# Designing a minibinder against a bacterial glutaredoxin

A cysteine in a loop, just ahead of a helix, marks this site on a bacterial glutaredoxin. The binder is a helical protein of 79 residues. All structures and effects on binding described here are computed rather than measured, and they may be mistaken.

Target sequence: MSAKVKIYTLSTCSHCTQAKDFLDERKVAYDPVSVDFMSGDERTQVLDTLRKLNPAITFPTIVIGEKVIVGFRREEIEAALKEANLGTEVQTPTWQQP

Starting binder: SEENADFEAMEDQDLVNKVHYKVMVLEDQDDEGALRRARRAIRIFRRMMRAKGPRMSAFHTRTFRRLVREFRALVKAKQ

Each design edits the running best, initially the starting binder, and is compared with it.

## The first helix and the cysteine loop

What happens when the binder takes Q13W, N17I and H20M together? The predicted effect is negative. Binder Gln13, Asn17 and His20 originally hydrogen-bond to the target's Thr12 backbone, Phe59 backbone and Thr12, respectively. With hydrophobic replacements, the binder cannot be placed reliably. Losing those bonds may be responsible, but no single edit can be blamed.

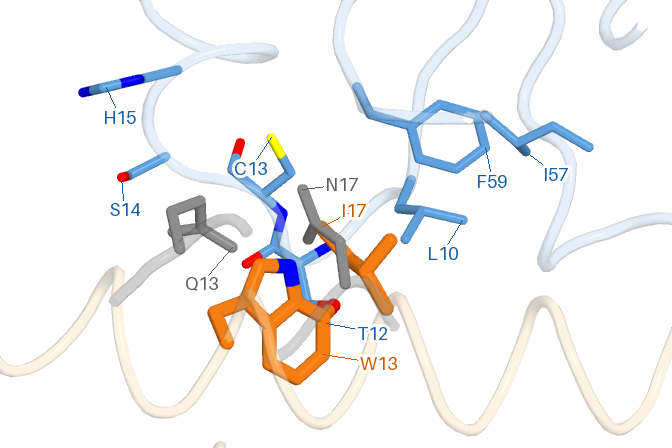
N17I and Q13W near target Thr12, Cys13 and Phe59, with old side chains gray, new ones orange and target residues blue. Here and below, any dashes link polar atoms that lie close in one sampled model; the text counts only contacts that most of the models share.

What does Q13D do alone? Its predicted effect is strongly positive, and this design becomes the running best. Binder Gln13 touches target Cys13 and hydrogen-bonds to the Thr12 backbone. Asp13 instead nestles against target Cys13, Ser14 and His15, bonding to the backbone of the latter two and to the Ser14 side chain. Backbone NH groups at the start of a helix lack their usual partners, so a short, negatively charged side chain probably caps them.

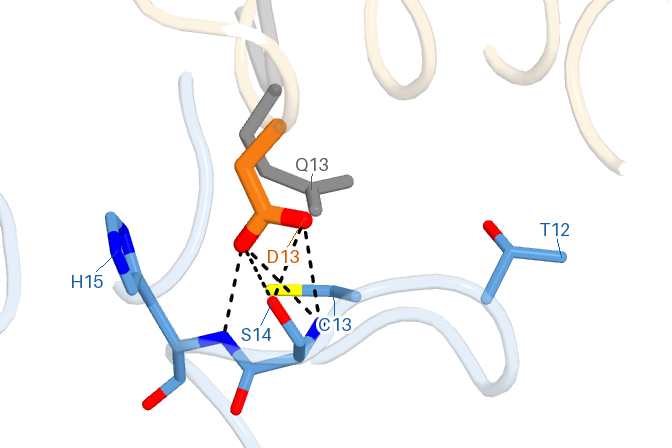
Q13D beside target Cys13, Ser14 and His15.

How do E11N, D13L and D14N fare? The predicted effect is strongly negative, with no dependable binding mode. Binder Glu11 and Asp14 only graze target His15 and Phe59, respectively. Leucine's side chain cannot make the hydrogen bonds of Asp13, so D13L is the likeliest cause, though it is not isolated.

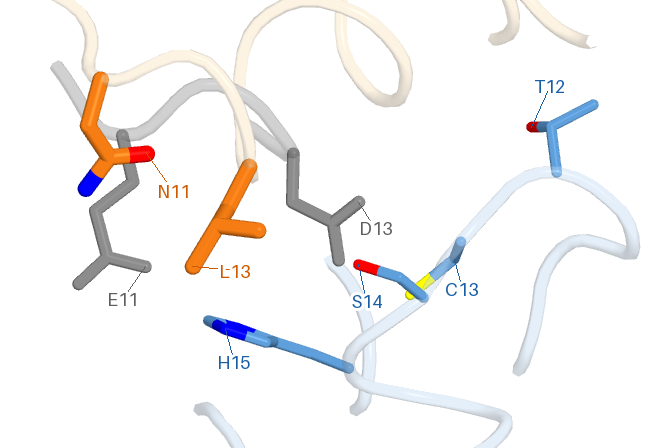
D13L and E11N near target Cys13, Ser14 and His15.

What about E11N with H20F and Y21E? This combination has a large negative predicted effect, and its placement is uncertain. Binder Glu11 is peripheral, but His20 hydrogen-bonds to target Thr12, and binder Tyr21 rests on target Leu47 and Ile57. Phenylalanine cannot make that bond, and glutamate brings charge to a hydrophobic patch, so either could contribute.

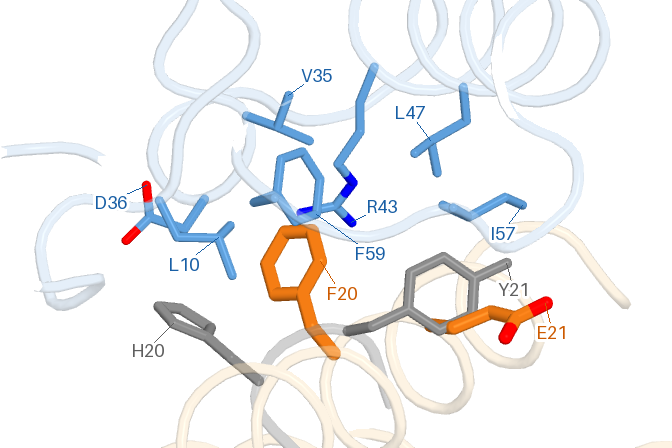
H20F and Y21E near target Leu10, Asp36, Leu47 and Ile57.

## The rim and the supporting helices

Does T63A, on the binder's third helix, make a difference? It does, and the predicted effect is negative. Alanine touches target Thr12 just as threonine does, while binder Val16 gains packing and Asn17 a hydrogen bond with that same residue. These contacts do not explain the decline.

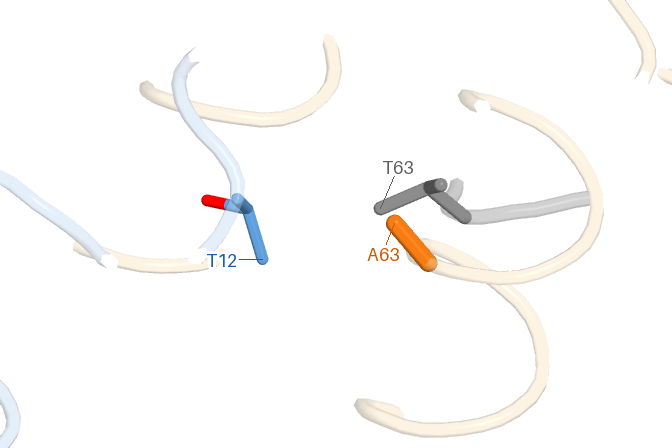
T63A beside target Thr12.

What comes of V23I, L35K and I42L? Their joint predicted effect is negative. None of these positions holds a lasting contact with the target, before or after. Altered packing between the binder's own helices is one possible cause.

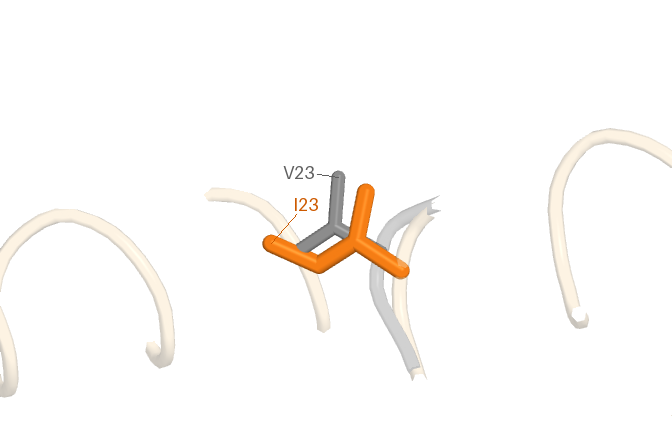
V23I, with no target residue close enough to show.

How does K22Y compare? The predicted effect is about neutral, and the edit is not kept. Neither lysine nor tyrosine engages the target steadily, and a new contact between binder Leu67 and target Thr12 brings no evident benefit.

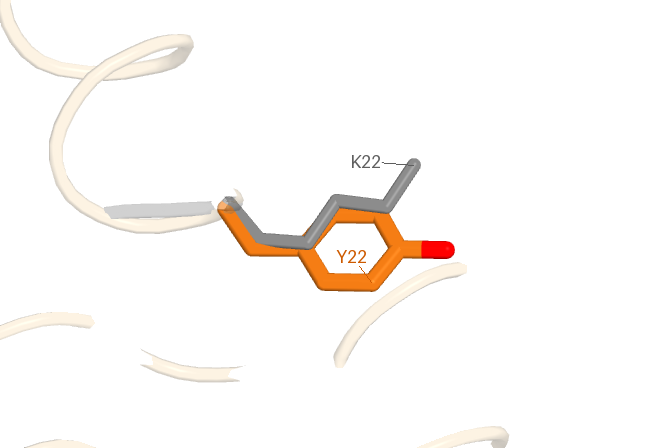
K22Y, with no target residue within drawing range.

## Along the face of the first helix

What follows from N17F, D28E and R66S? A strongly negative effect is predicted, without a trustworthy docked structure. In the running best, binder Asn17 fits against target Leu10 and Cys13. Binder Asp28 bonds to the target's Gly40 backbone and forms a salt bridge with its Arg43, while binder Arg66 merely brushes target Thr12. A bulky ring or a longer acid might upset that fit.

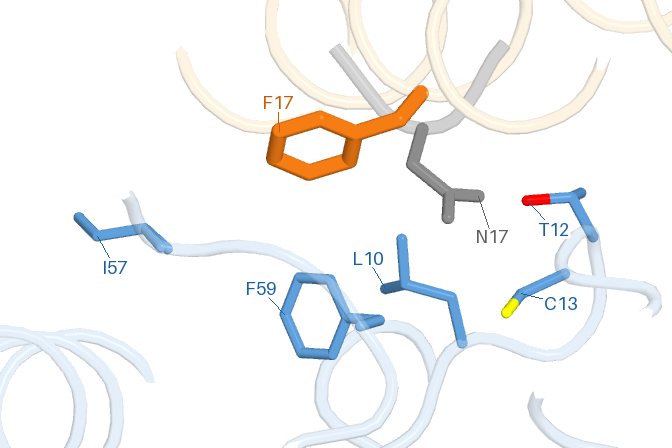
N17F near target Leu10, Cys13 and Phe59.

And if the edits are E11R, V16L and M24S? The predicted effect is again strongly negative, and the binder's position is unresolved. Binder Glu11 and Val16 hardly reach the target, but Met24 lies against target Leu10, Val35, Asp36 and Arg43. Small, polar serine probably cannot fill that space, although the other edits may contribute.

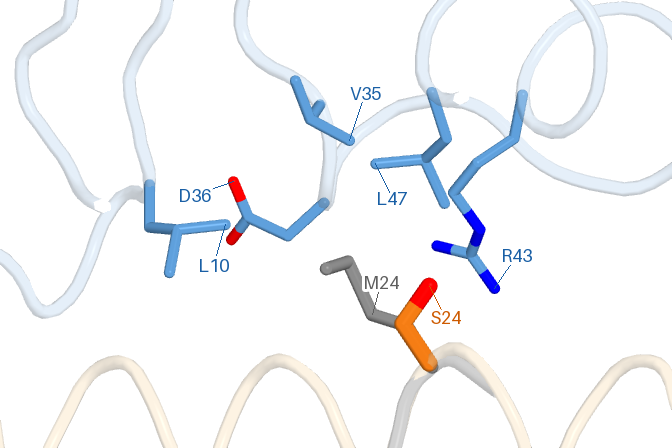
M24S, overlaid on the earlier design's pose, near target Leu10, Val35, Asp36 and Arg43.

Where do D13T, N17F and H60M lead? They lead to a large negative predicted effect and no reliable arrangement of the complex. Binder His60 only skims target Ser14, so suspicion falls on removing the Asp13 carboxylate and enlarging Asn17, both of which adjoin target Cys13.

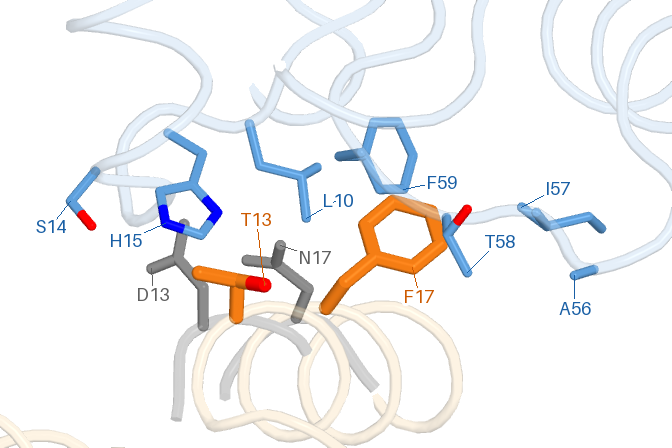
D13T and N17F, overlaid on the earlier design's pose, near target Ser14, His15 and Phe59.

## Beside and beyond the contact face

What do E2D, K18R and L26F bring? The predicted effect is positive, and all three join Q13D in the running best. None of these positions contacts the target steadily in either form, and binder Asp13 even loses its bond to the target's Ser14 side chain. The contacts leave the gain unexplained, and no one edit can take the credit.

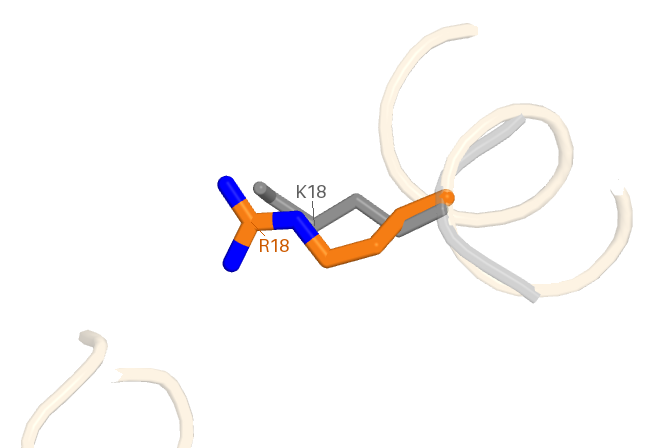
K18R, with no target residue near enough to draw.

How does the binder respond to Q29K, L35K and P54G? The predicted effect is negative. Neither the old nor the new residues keep in touch with the target. Elsewhere, binder Asp13 regains its bond to target Ser14, but the backbone of binder Met24 loses its hydrogen bond to target Arg43.

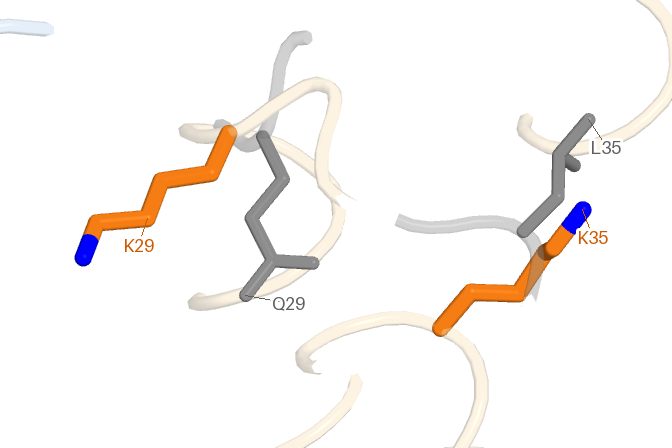
Q29K and L35K, with no target residue in range.

What does Q29K do by itself? It too has a negative predicted effect, still with no steady contact of its own. Binder Asn17 gains a hydrogen bond to target Thr12, while binder Met24 again loses its backbone bond to target Arg43. The added positive charge may unsettle that arginine.

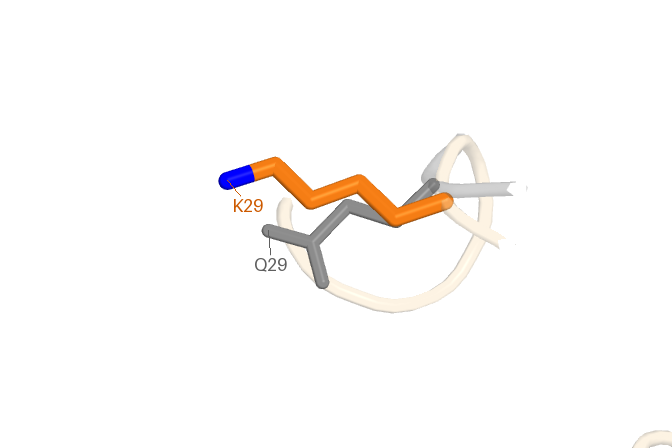
Q29K, with no target residue close enough to appear.

What about D30G, next along the binder's loop? Here the predicted effect is negative as well. Neither residue engages the target consistently. Binder Asp13 recovers its bond to target Ser14, yet binder Met24 and Asp28 lose their hydrogen bonds to target Arg43 and Gly40, respectively. A flexible glycine may loosen this end of the helix.

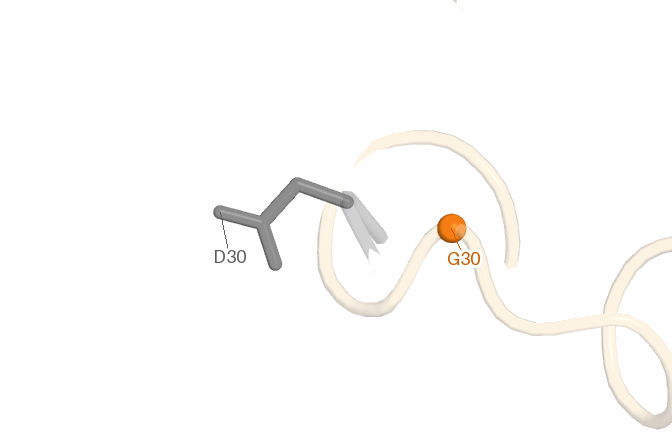
D30G, with no target residue near enough to include.

## Around the target's Cys13

What is the effect of D13T alone? It is predicted to be strongly negative. Like aspartate, threonine bonds to the target's Ser14 backbone and touches its His15, and it adds a bond to the Ser14 side chain. However, it loses the His15 backbone bond and the packing against Cys13 and Ser14. A neutral hydroxyl seems a poor substitute for a carboxylate that spans the start of the helix.

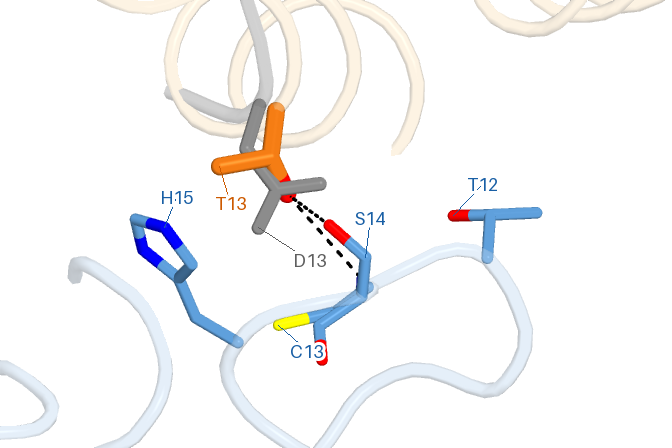
D13T beside target Cys13, Ser14 and His15.

How does N17M turn out? The edit has a negative predicted effect. Binder Asn17 sits against target Leu10 and Cys13, whereas methionine reaches to target Thr58 and Phe59. That exchange appears unfavorable, even though binder Asp13 regains its bond to target Ser14.

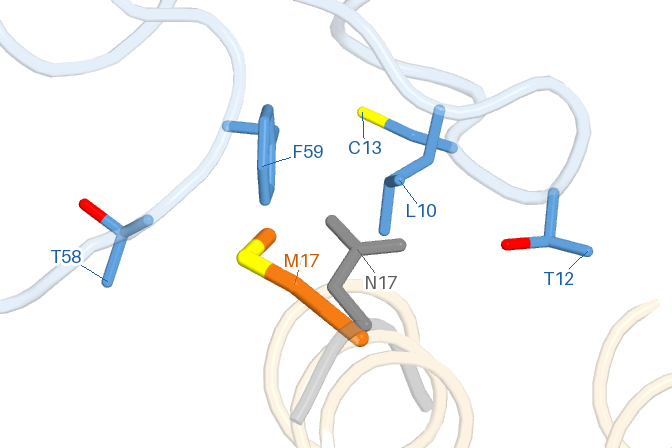
N17M among target Leu10, Cys13, Thr58 and Phe59.

What happens with D13H? A large negative effect is predicted. The new histidine touches and hydrogen-bonds to target His15, but makes none of aspartate's backbone bonds. Its bulky, mostly neutral ring presumably caps the helix poorly.

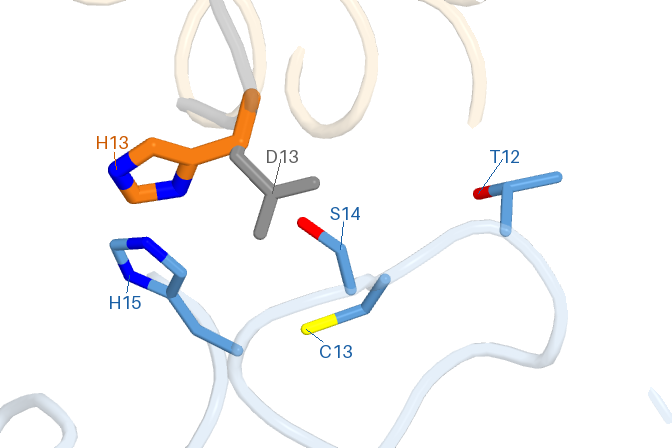
D13H near target Cys13, Ser14 and His15.

And what does D13K do? The predicted effect is strongly negative, and no credible complex emerges. Lysine's long, positive side chain cannot accept the hydrogen bonds that aspartate takes from target Ser14 and His15, and it is probably unwelcome at the partially positive start of a helix.

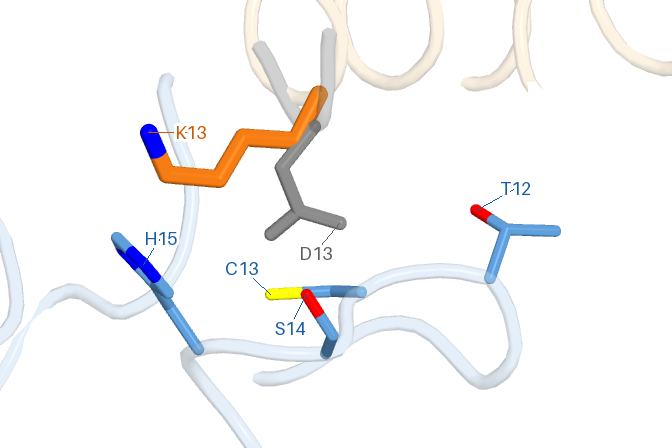
D13K near target Cys13, Ser14 and His15.

## The interface as a whole

The best design overall carries E2D, Q13D, K18R and L26F. Their combined predicted effect relative to the start is strongly positive, and the interface is modelled with confidence.

Final binder: SDENADFEAMEDDDLVNRVHYKVMVFEDQDDEGALRRARRAIRIFRRMMRAKGPRMSAFHTRTFRRLVREFRALVKAKQ

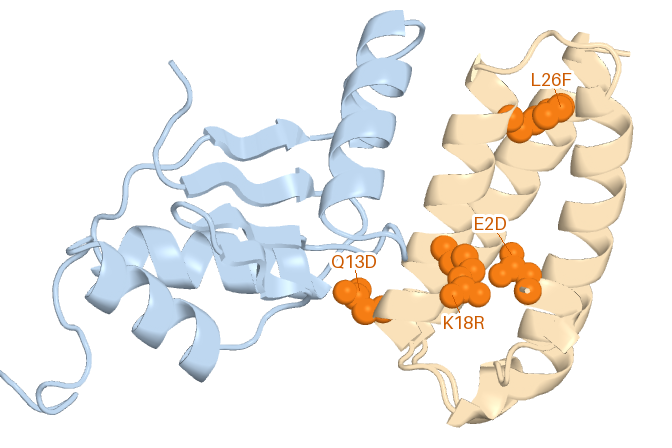
The final complex, with the target pale blue, the binder pale orange and the side chains changed by E2D, Q13D, K18R and L26F as orange spheres.

Above all, the predictions favor aspartate at binder position 13, where a short acid meets the backbone of target Ser14 and His15. Glutamine, threonine, histidine and lysine all fare far worse there, and a bond to the Ser14 side chain does not track with success.

The rest of the favored face comes from the starting binder, and much of it is probed only in combined edits. Compact Asn17 fits against target Leu10 and Cys13. Binder His20 supplies a hydrogen-bonding ring at target Thr12, with binder Thr63 alongside. The binder's aromatic Tyr21 covers target Leu47 and Ile57, and its long, hydrophobic Met24 covers target Leu10 and Val35. Its acidic Glu27, never edited, and Asp28 pair with target Arg43.

The predictions argue against larger hydrophobic residues at binder position 17, alanine at 63 and, more tentatively, charged or small polar residues at 21 and 24. They also favor keeping binder Gln29 and Asp30, since edits in that loop can disturb the modelled bonds around target Arg43 without making any steady contact themselves.